The binder covers a mixed surface on very short patch repair endonuclease, a DNA repair enzyme: one face of a helix, a neighbouring strand and the loops nearby. Charged side chains lie among hydrophobic ones here, and some backbone groups are exposed.

Target sequence: MVDNLTPQDRRKTMRSVKGKGTSLERRLSAMLAGMGLSGWKKNVGDITGKPDVVFPQERVLIFVDGCFWHGCPLCNRKLPKTNREYWERKIKRNIERDEQNTIVLADNGWRVIRIWEHEMQDATTRSNIRSKIREAVTGKENN

Starting binder, a 63-residue minibinder: SRFFRYLRRILALMESGKLTPQIRASYIDRLEAYASRSTANAAKSAVKSGDPEAVRRFIEENE

Structure prediction before any mutation:
């Protein structure tokens, strides 16, 4: 497929750069629905960083980050050998933007939850994710 | 590394008195995103202690 870039929070800019990784968004939505949580919205583009899910009332934001595109330090994904410098700069910029966006959002009173792609694949890490989301949304610890 | 860079940001917030419970929760989540569970848990314990020296010592011993 054509290279699709990670969405950017750009007001009045329409650029479709999303790849075909939306299965992560669907898995997150299914998880939230299966938890019986309500009041959340998907793909809200008005908020810095374009979070995948927002709980406006509880002020919780959830991002699901592809491990390659967002530079997961735990997955050790290899960069393409062709145009390595291009990919290194692109991923470094994504990492820096993610950090800055998280800081800005947190300082503005949001609880920011960022989930790696690989964490959605394992039952134990998914259970940890569910507990974190429930605590953030309800204020109750699930352990 | 990103883990220790982020941990230093937490330390700076602790020392300046700007690490609120909500900000701390978000920043603790980031530690979990950048390290193994055992390493992240040890760093979280240092942060949750509320003692900047515990965090500084963790950085010195593990970086």
């Amino acid at each position: 497929m054509v290279d699709n870039l990670t969405p950017q929070d750009r007001r009045k800019t329409m650029r479709s750069v999303k790849g075909k990784g939306t299965s992560l968004e669907r898995r997150l939505s299914a998880m939230l629905a299966g938890m019986g949580l309500s009041g959340w919205k998907k793909n809200v583009g008005d908020i810095t960083g374009k979070p995948d899910v927002v709980f406006p009332q509880e002020r919780v934001l959830i991002f699901v980050d592809g491990c390659f595109w967002h530079g997961c330090p735990l997955c050790n994904r290899k960069l393409p050998k062709t145009n390595r410098e291009y990919w290194e700069r692109k991923i470094k910029r994504n990492i820096e933007r993610d950090e800055q966006n998280t800081i800005v959002l947190a300082d503005n009173g949001w609880r920011v939850i960022r989930i790696w792609e690989h964490e959605m694949q394992d039952a134990t890490t998914r259970s940890n994710i569910r507990s974190k989301i429930r605590e953030a949304v309800t204020g109750k610890e699930n352990n | 590394s990103r883990f220790f860079r982020y941990l230093r940001r937490i330390l700076a917030l602790m020392e300046s008195g700007k690490l609120t419970p909500q900000i701390r929760a978000s920043y603790i989540d980031r530690l979990e995103a950048y390290a193994s569970r055992s390493t992240a848990n040890a760093a979280k314990s240092a942060v949750k202690s509320g003692d900047p020296e515990a965090v500084r010592r963790f950085i010195e011993e593990n970086e």

The binder's first helix lies against target Ile95, Glu99 and Ile103. Its second helix follows the target from Gly109 to Trp116 and also reaches Lys132. All structures are computed, as is every verdict on whether binding strengthens, weakens or holds steady; none is measured. Each candidate is made from the best design so far, called the template, and is compared with it.

What happens when Asp29, in the binder's second helix, is changed to Asn?

Result: Predicted affinity decreases. Asp29 forms salt bridges with target Arg111 and Lys132 and rests against the lysine. The candidate cannot be placed on the target with confidence, so its contacts are unknown. Asn has nearly the same shape but no charge, which suggests that the charge matters.

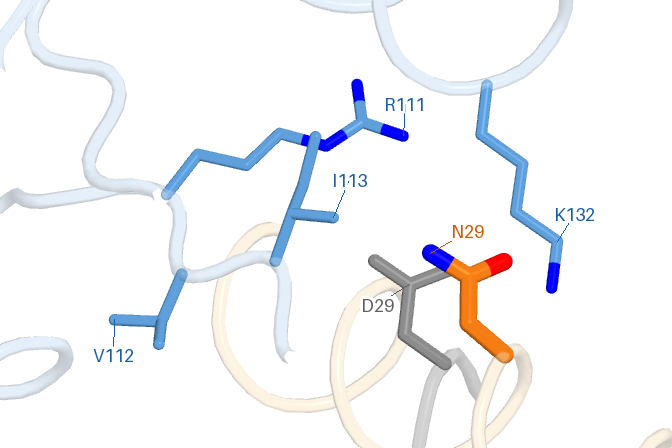
Asp29 to Asn near target Arg111 and Lys132, with the old side chain in gray, the new one in orange and target residues in blue. Each close-up shows one of several predicted models, with close polar atoms joined by dashes; the description keeps to bonds found in a majority of the models.

How does binder Asp29 to Val fare?

Result: This substitution also decreases predicted affinity, and no reliable binding arrangement emerges. Val cannot form salt bridges and is a relatively poor helix former. Loss of the negative charge is the simplest explanation that covers both Asn and Val.

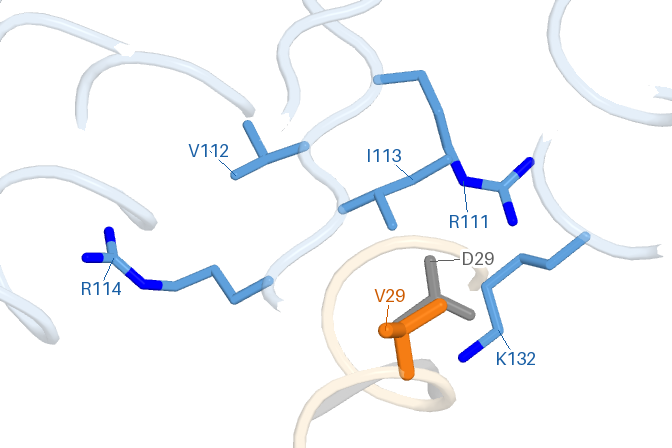
Asp29 to Val, with the candidate laid onto the template's pose, near target Arg111 and Lys132.

One turn earlier on the same helix, what does Ala25 to Tyr do?

Result: Predicted affinity decreases. The small Ala sits against target Arg111, whereas the Tyr candidate's position on the target is uncertain. The ring may be too bulky for the site, though there are no dependable contacts to confirm this.

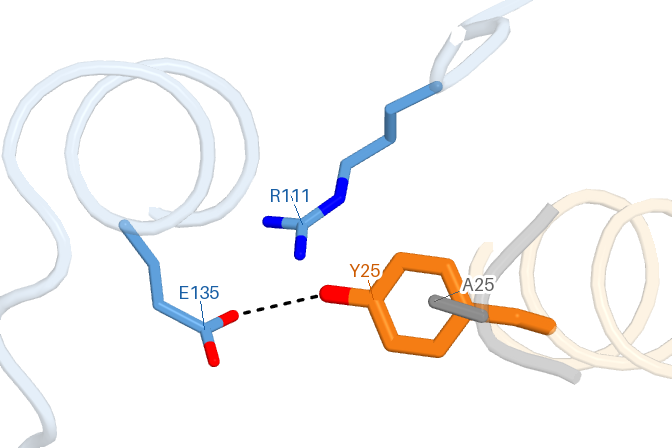
Ala25 to Tyr, shown with target Arg111 and Glu135.

What follows from changing Arg30 to Leu in the binder's second helix?

Result: Predicted affinity increases greatly, and this candidate becomes the template. Arg30 lies against target Thr102 and Arg114, which brings like charges close together. Leu touches the same residues without carrying a charge, so it probably keeps the packing while removing the repulsion. The binder's first helix also gains packing, with Arg5 against target Glu99 and Tyr6 against Thr102 and Ile103.

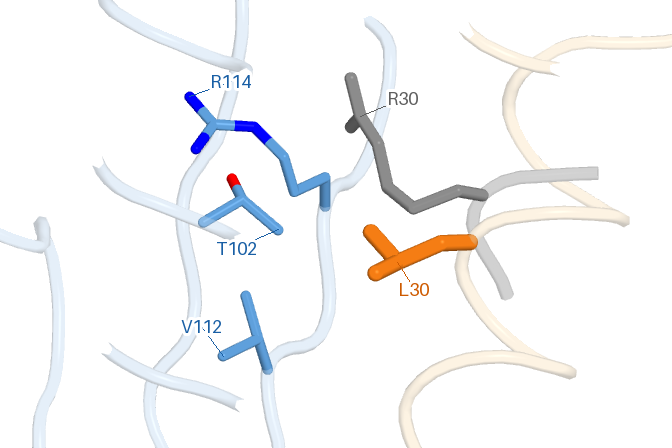
Arg30 to Leu beside target Thr102, Val112 and Arg114.

Suppose Arg5 to Ala in the binder's first helix is combined with Ser26 to Gln in the second. What is the effect?

Result: There is a large decrease in predicted affinity. Ala5 still touches target Glu99, but the salt bridge is gone. Ser26 hydrogen bonds to the backbone of target Val112, while the longer Gln bonds to the backbone of Gly109 and Trp110 instead. Elsewhere, binder Ala25 loses contact with Arg111, binder Leu30 shifts from Arg114 to Val112, and binder Arg2 gains a salt bridge with Asp98. Either substitution, or both, could be responsible.

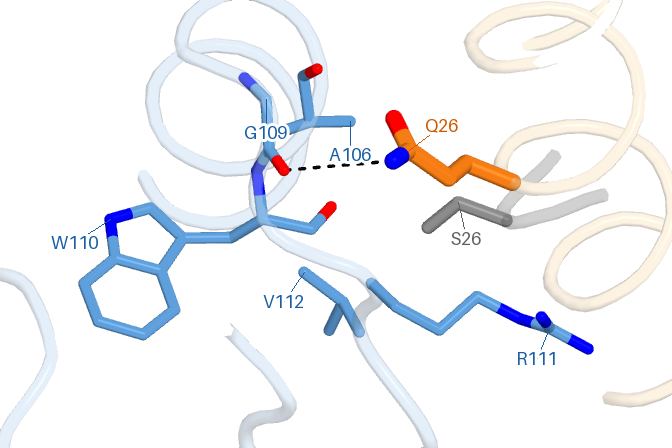
Ser26 to Gln, with target Gly109, Trp110, Arg111 and Val112.

What does Arg2 to Lys do at the start of the binder's first helix?

Result: Predicted affinity decreases sharply. Arg2 hydrogen bonds to the backbone of target His70 and Gly71 and leans on Ile95. Lys keeps Ile95, touches Glu99 and pairs with Asp98, but gives up the bonds to the loop, and binder Tyr6 loses contact with Glu99. The broad guanidinium group of Arg seems to supply a hydrogen-bonding geometry that charge alone cannot replace.

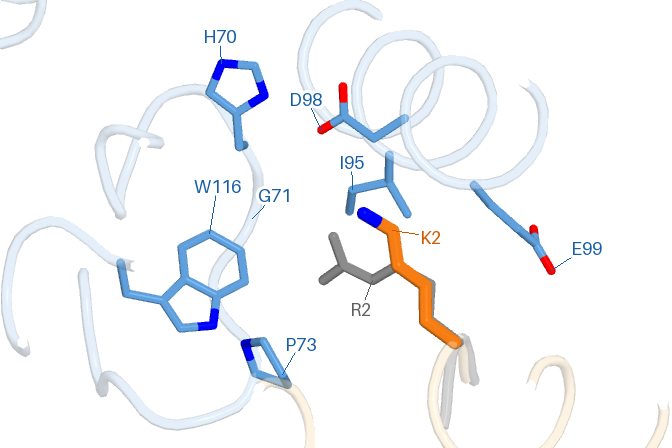
Arg2 to Lys among target His70, Gly71, Ile95, Asp98 and Glu99.

Near the end of the binder's second helix, how does Ala33 to Leu turn out?

Result: A large decrease in predicted affinity follows. Leu preserves the hydrogen bond from the binder's backbone to target Trp116 and adds packing against Arg114 and Trp116, so the contacts do not explain the loss. One possibility is that a purely hydrophobic side chain covers polar groups without offering them a partner.

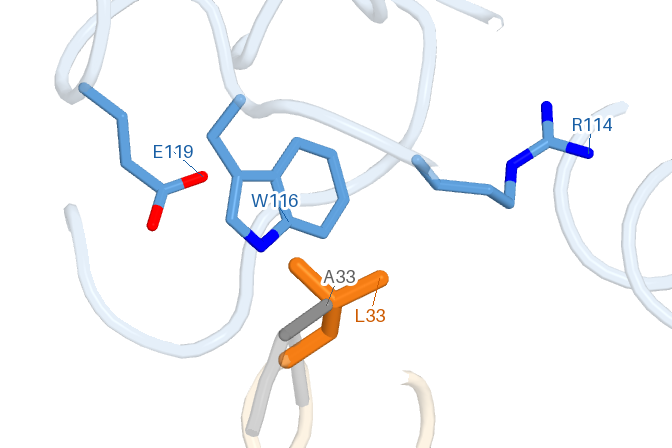
Ala33 to Leu next to target Arg114, Trp116 and Glu119.

What is the effect of Arg9 to Asn in the binder's first helix?

Result: Predicted affinity decreases greatly. Arg9 lies across target Ile103 and forms a salt bridge with Asp107. The shorter, neutral Asn keeps only the Ile103 contact. The missing salt bridge is the likely cause, and new packing by binder Arg2 on Glu99 and binder Arg5 on Ile103 does not make up for it.

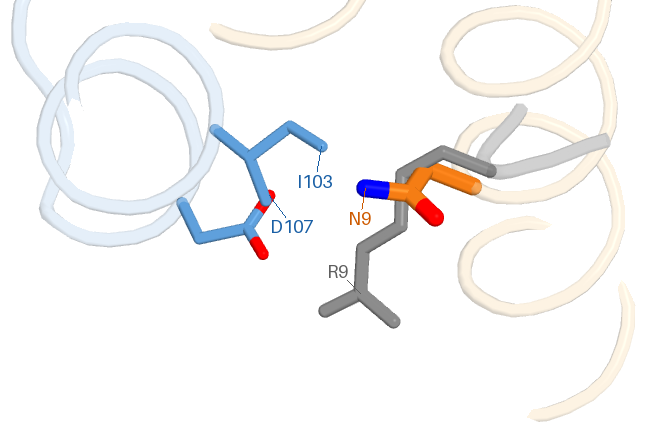
Arg9 to Asn, with target Ile103 and Asp107.

What happens when Ser26 to Thr and Ala33 to His are made together in the binder's second helix?

Result: Predicted affinity increases, and both substitutions enter the template. Thr26 keeps the hydrogen bond to the backbone of target Val112 and rests on that residue instead of Arg111. His33 retains the backbone bond to target Trp116, adds hydrogen bonds to Asp65, Trp116 and the backbone of Arg114, and fits against Arg114, Ile115 and Trp116. Meanwhile binder Tyr6 loses its contacts with Thr102 and Ile103, and binder Tyr27 its hydrogen bond to Asp107. A ring that both packs and bonds plausibly suits this site better than Leu does, but neither substitution is tested alone, so the gain belongs to the pair.

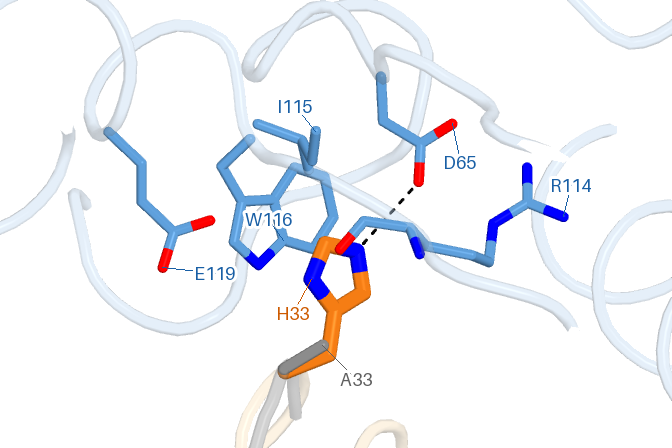
Ala33 to His among target Asp65, Arg114, Ile115 and Trp116.

At the other end of that helix, what does Gln22 to Phe do?

Result: The substitution increases predicted affinity and is carried forward. Gln22 hydrogen bonds to the backbone of target Gly109. Phe gives up that bond and lies against Gly109, Trp110 and Arg111. A surface hydrogen bond competes with water, so broad contact from a flat ring may be worth more here.

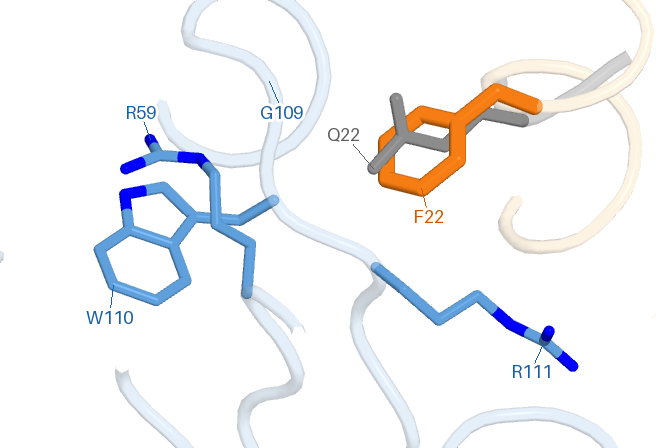
Gln22 to Phe beside target Gly109, Trp110 and Arg111.

How does Ala35 to Met fare in the loop after the binder's second helix?

Result: Predicted affinity decreases steeply. Both Ala and Met only graze target Leu74, so the contacts offer no explanation. The longer side chain might disturb the binder's own loop, but that is conjecture.

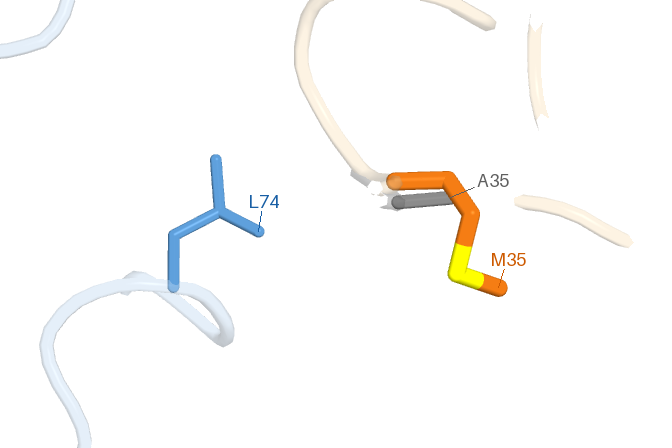
Ala35 to Met near target Leu74.

What comes of Arg37 to Lys in the binder's third helix?

Result: Predicted affinity is essentially unchanged, and the template keeps Arg. That residue only brushes target Asn128, and Lys makes no lasting contact with the target, so little appears to be at stake.

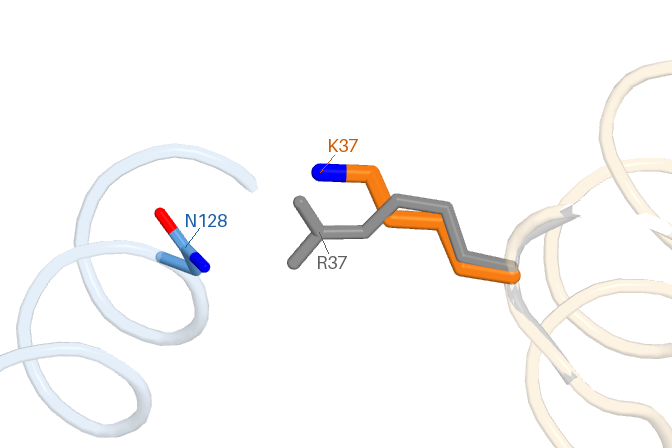
Arg37 to Lys, shown with target Asn128.

And what of binder Arg37 to Ser?

Result: Again predicted affinity stays about level, and the template is retained. Ser has no persistent contact with the target either. Since both length and charge can be removed, this position seems to contribute little to the interface.

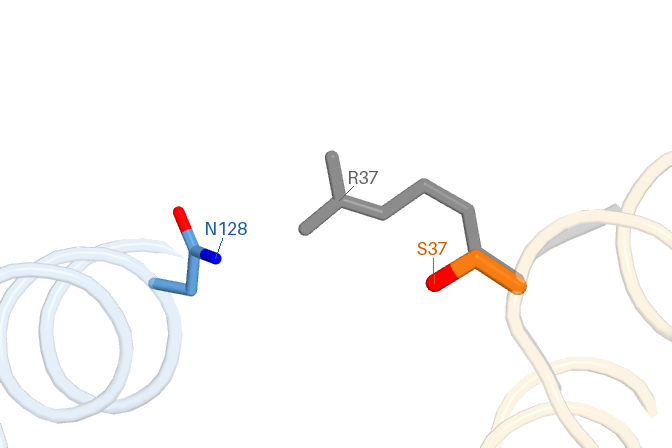
Arg37 to Ser, shown with target Asn128.

Back in the binder's second helix, what does His33 to Lys do?

Result: Predicted affinity decreases. Lys forms a salt bridge with target Asp65 and keeps the backbone-mediated bonds and the packing at Arg114 and Trp116. It loses the contact with Ile115 and the side-chain hydrogen bond to Trp116. The compact His ring probably fits these partners better than a flexible chain does, even one whose charge complements Asp65.

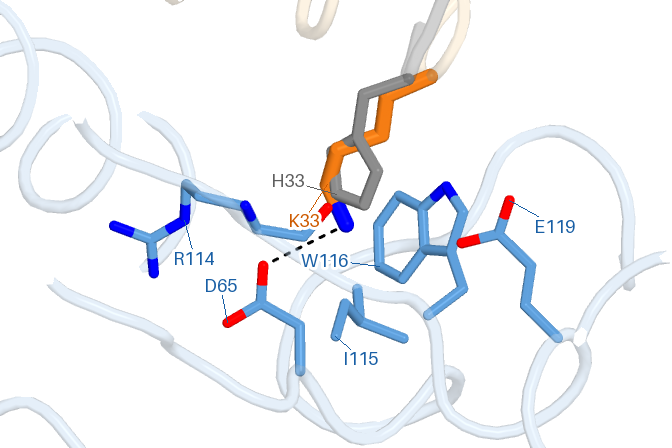
His33 to Lys among target Asp65, Arg114, Ile115 and Trp116.

What is the joint effect of Ala25 to Asp and Tyr27 to Trp in the same helix?

Result: Together they greatly decrease predicted affinity. Asp25 adds a salt bridge with target Arg111, Trp27 keeps the contact with target Ala106 and reaches Ile103, and binder Thr26 gains a hydrogen bond to the backbone of Trp110. These apparent gains leave the outcome unexplained. Stripping water from Asp or accommodating the larger Trp could be costly, but the two effects cannot be separated.

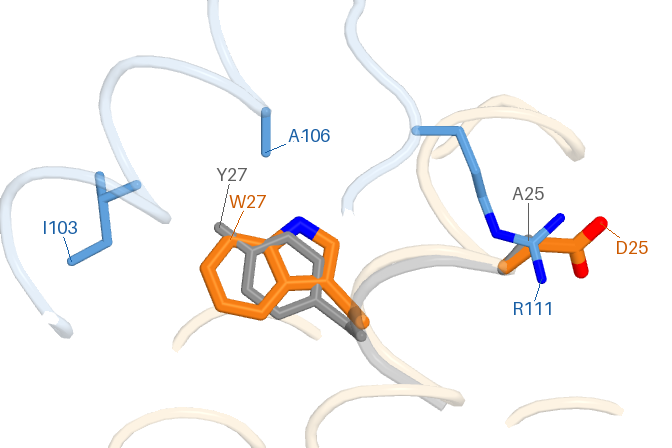
Ala25 to Asp and Tyr27 to Trp, with target Ile103, Ala106 and Arg111.

In the binder's first helix, how does Arg9 to Ala turn out?

Result: The decrease in predicted affinity is large. Ala keeps neither the packing on target Ile103 nor the salt bridge with Asp107, and binder Tyr27 loses contact with Ala106. Taken with the Asn candidate, this points to a need for a long, positively charged side chain.

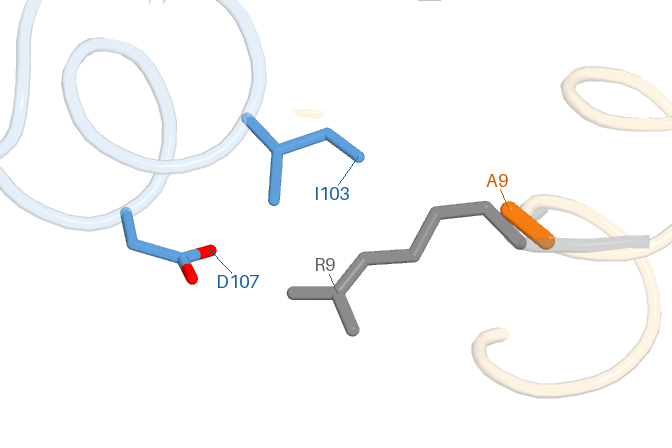
Arg9 to Ala beside target Ile103 and Asp107.

What happens with Leu30 to Pro in the binder's second helix?

Result: Predicted affinity decreases sharply, and the binder sits differently on the target. Leu30 rests on target Thr102 and Arg114, whereas Pro touches Trp116 in the new arrangement. Pro lacks the backbone hydrogen needed for helical bonding, so it probably distorts a helix that carries much of the interface.

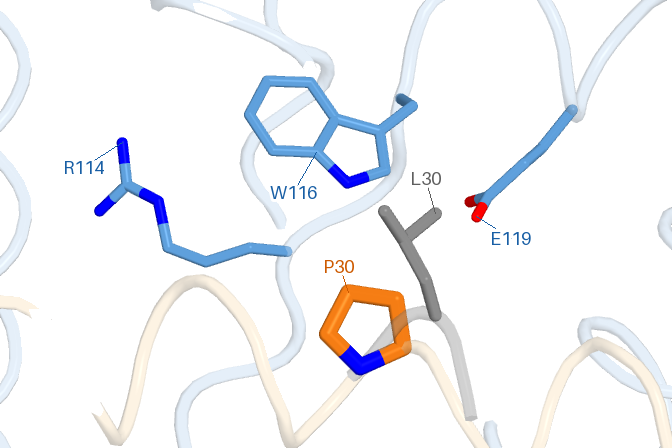
Leu30 to Pro, with the template laid onto the candidate's pose, near target Arg114, Trp116 and Glu119.

What does Ser36 to Glu do in the loop between the binder's second and third helices?

Result: Predicted affinity remains about the same, and the substitution is not adopted. Ser and Glu each make only glancing contact with target Leu74, and the added charge finds no partner on the target.

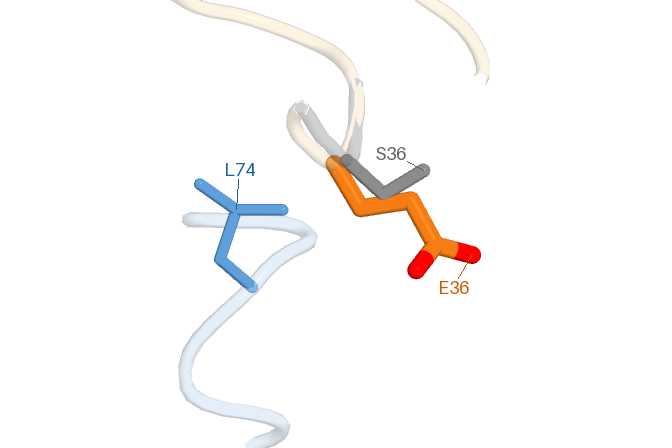
Ser36 to Glu near target Leu74.

The best design overall carries Gln22 to Phe, Ser26 to Thr, Arg30 to Leu and Ala33 to His. Its predicted affinity is far higher than that of the starting binder, and its interface is modelled with confidence.

Final binder: SRFFRYLRRILALMESGKLTPFIRATYIDLLEHYASRSTANAAKSAVKSGDPEAVRRFIEENE

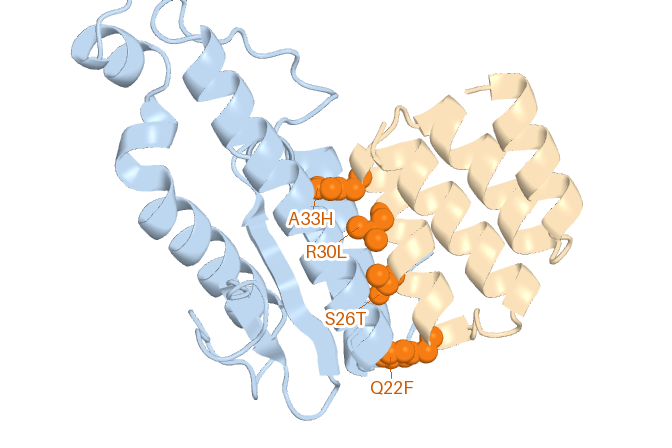
The final complex, with the target in pale blue, the binder in pale orange and the side chains that differ from the start as orange spheres.

Against this target, the predictions favor a first helix that presents arginines. Binder Arg2 bonds to the loop backbone at target His70 and Gly71, where Lys is a poor replacement, and binder Arg9 spans target Ile103 and Asp107. Binder Arg5 pairs with target Glu99, although its contribution is not isolated.

On the second helix, they favor an aromatic ring at position 22 against target Gly109 to Arg111, a negative charge at 29 for target Arg111 and Lys132, and an uncharged, hydrophobic helix former such as Leu at 30 beside target Arg114. Thr26 and His33 are favored as a pair, the first bonding to the backbone of target Val112 and the second both bonding and packing around target Asp65 and Trp116. Ala remains the preferred residue among those tried at 25. Binder Tyr6, Tyr27, Glu32 and Tyr34 complete the modelled interface.

The predictions argue against neutralizing binder position 29, placing Arg or Pro at 30, shortening Arg9, and using Leu or Lys at 33 or Met at 35. Positions 36 and 37 tolerate the substitutions tried. An added salt bridge or extra packing does not by itself increase predicted affinity, so each should be weighed against the interactions it displaces.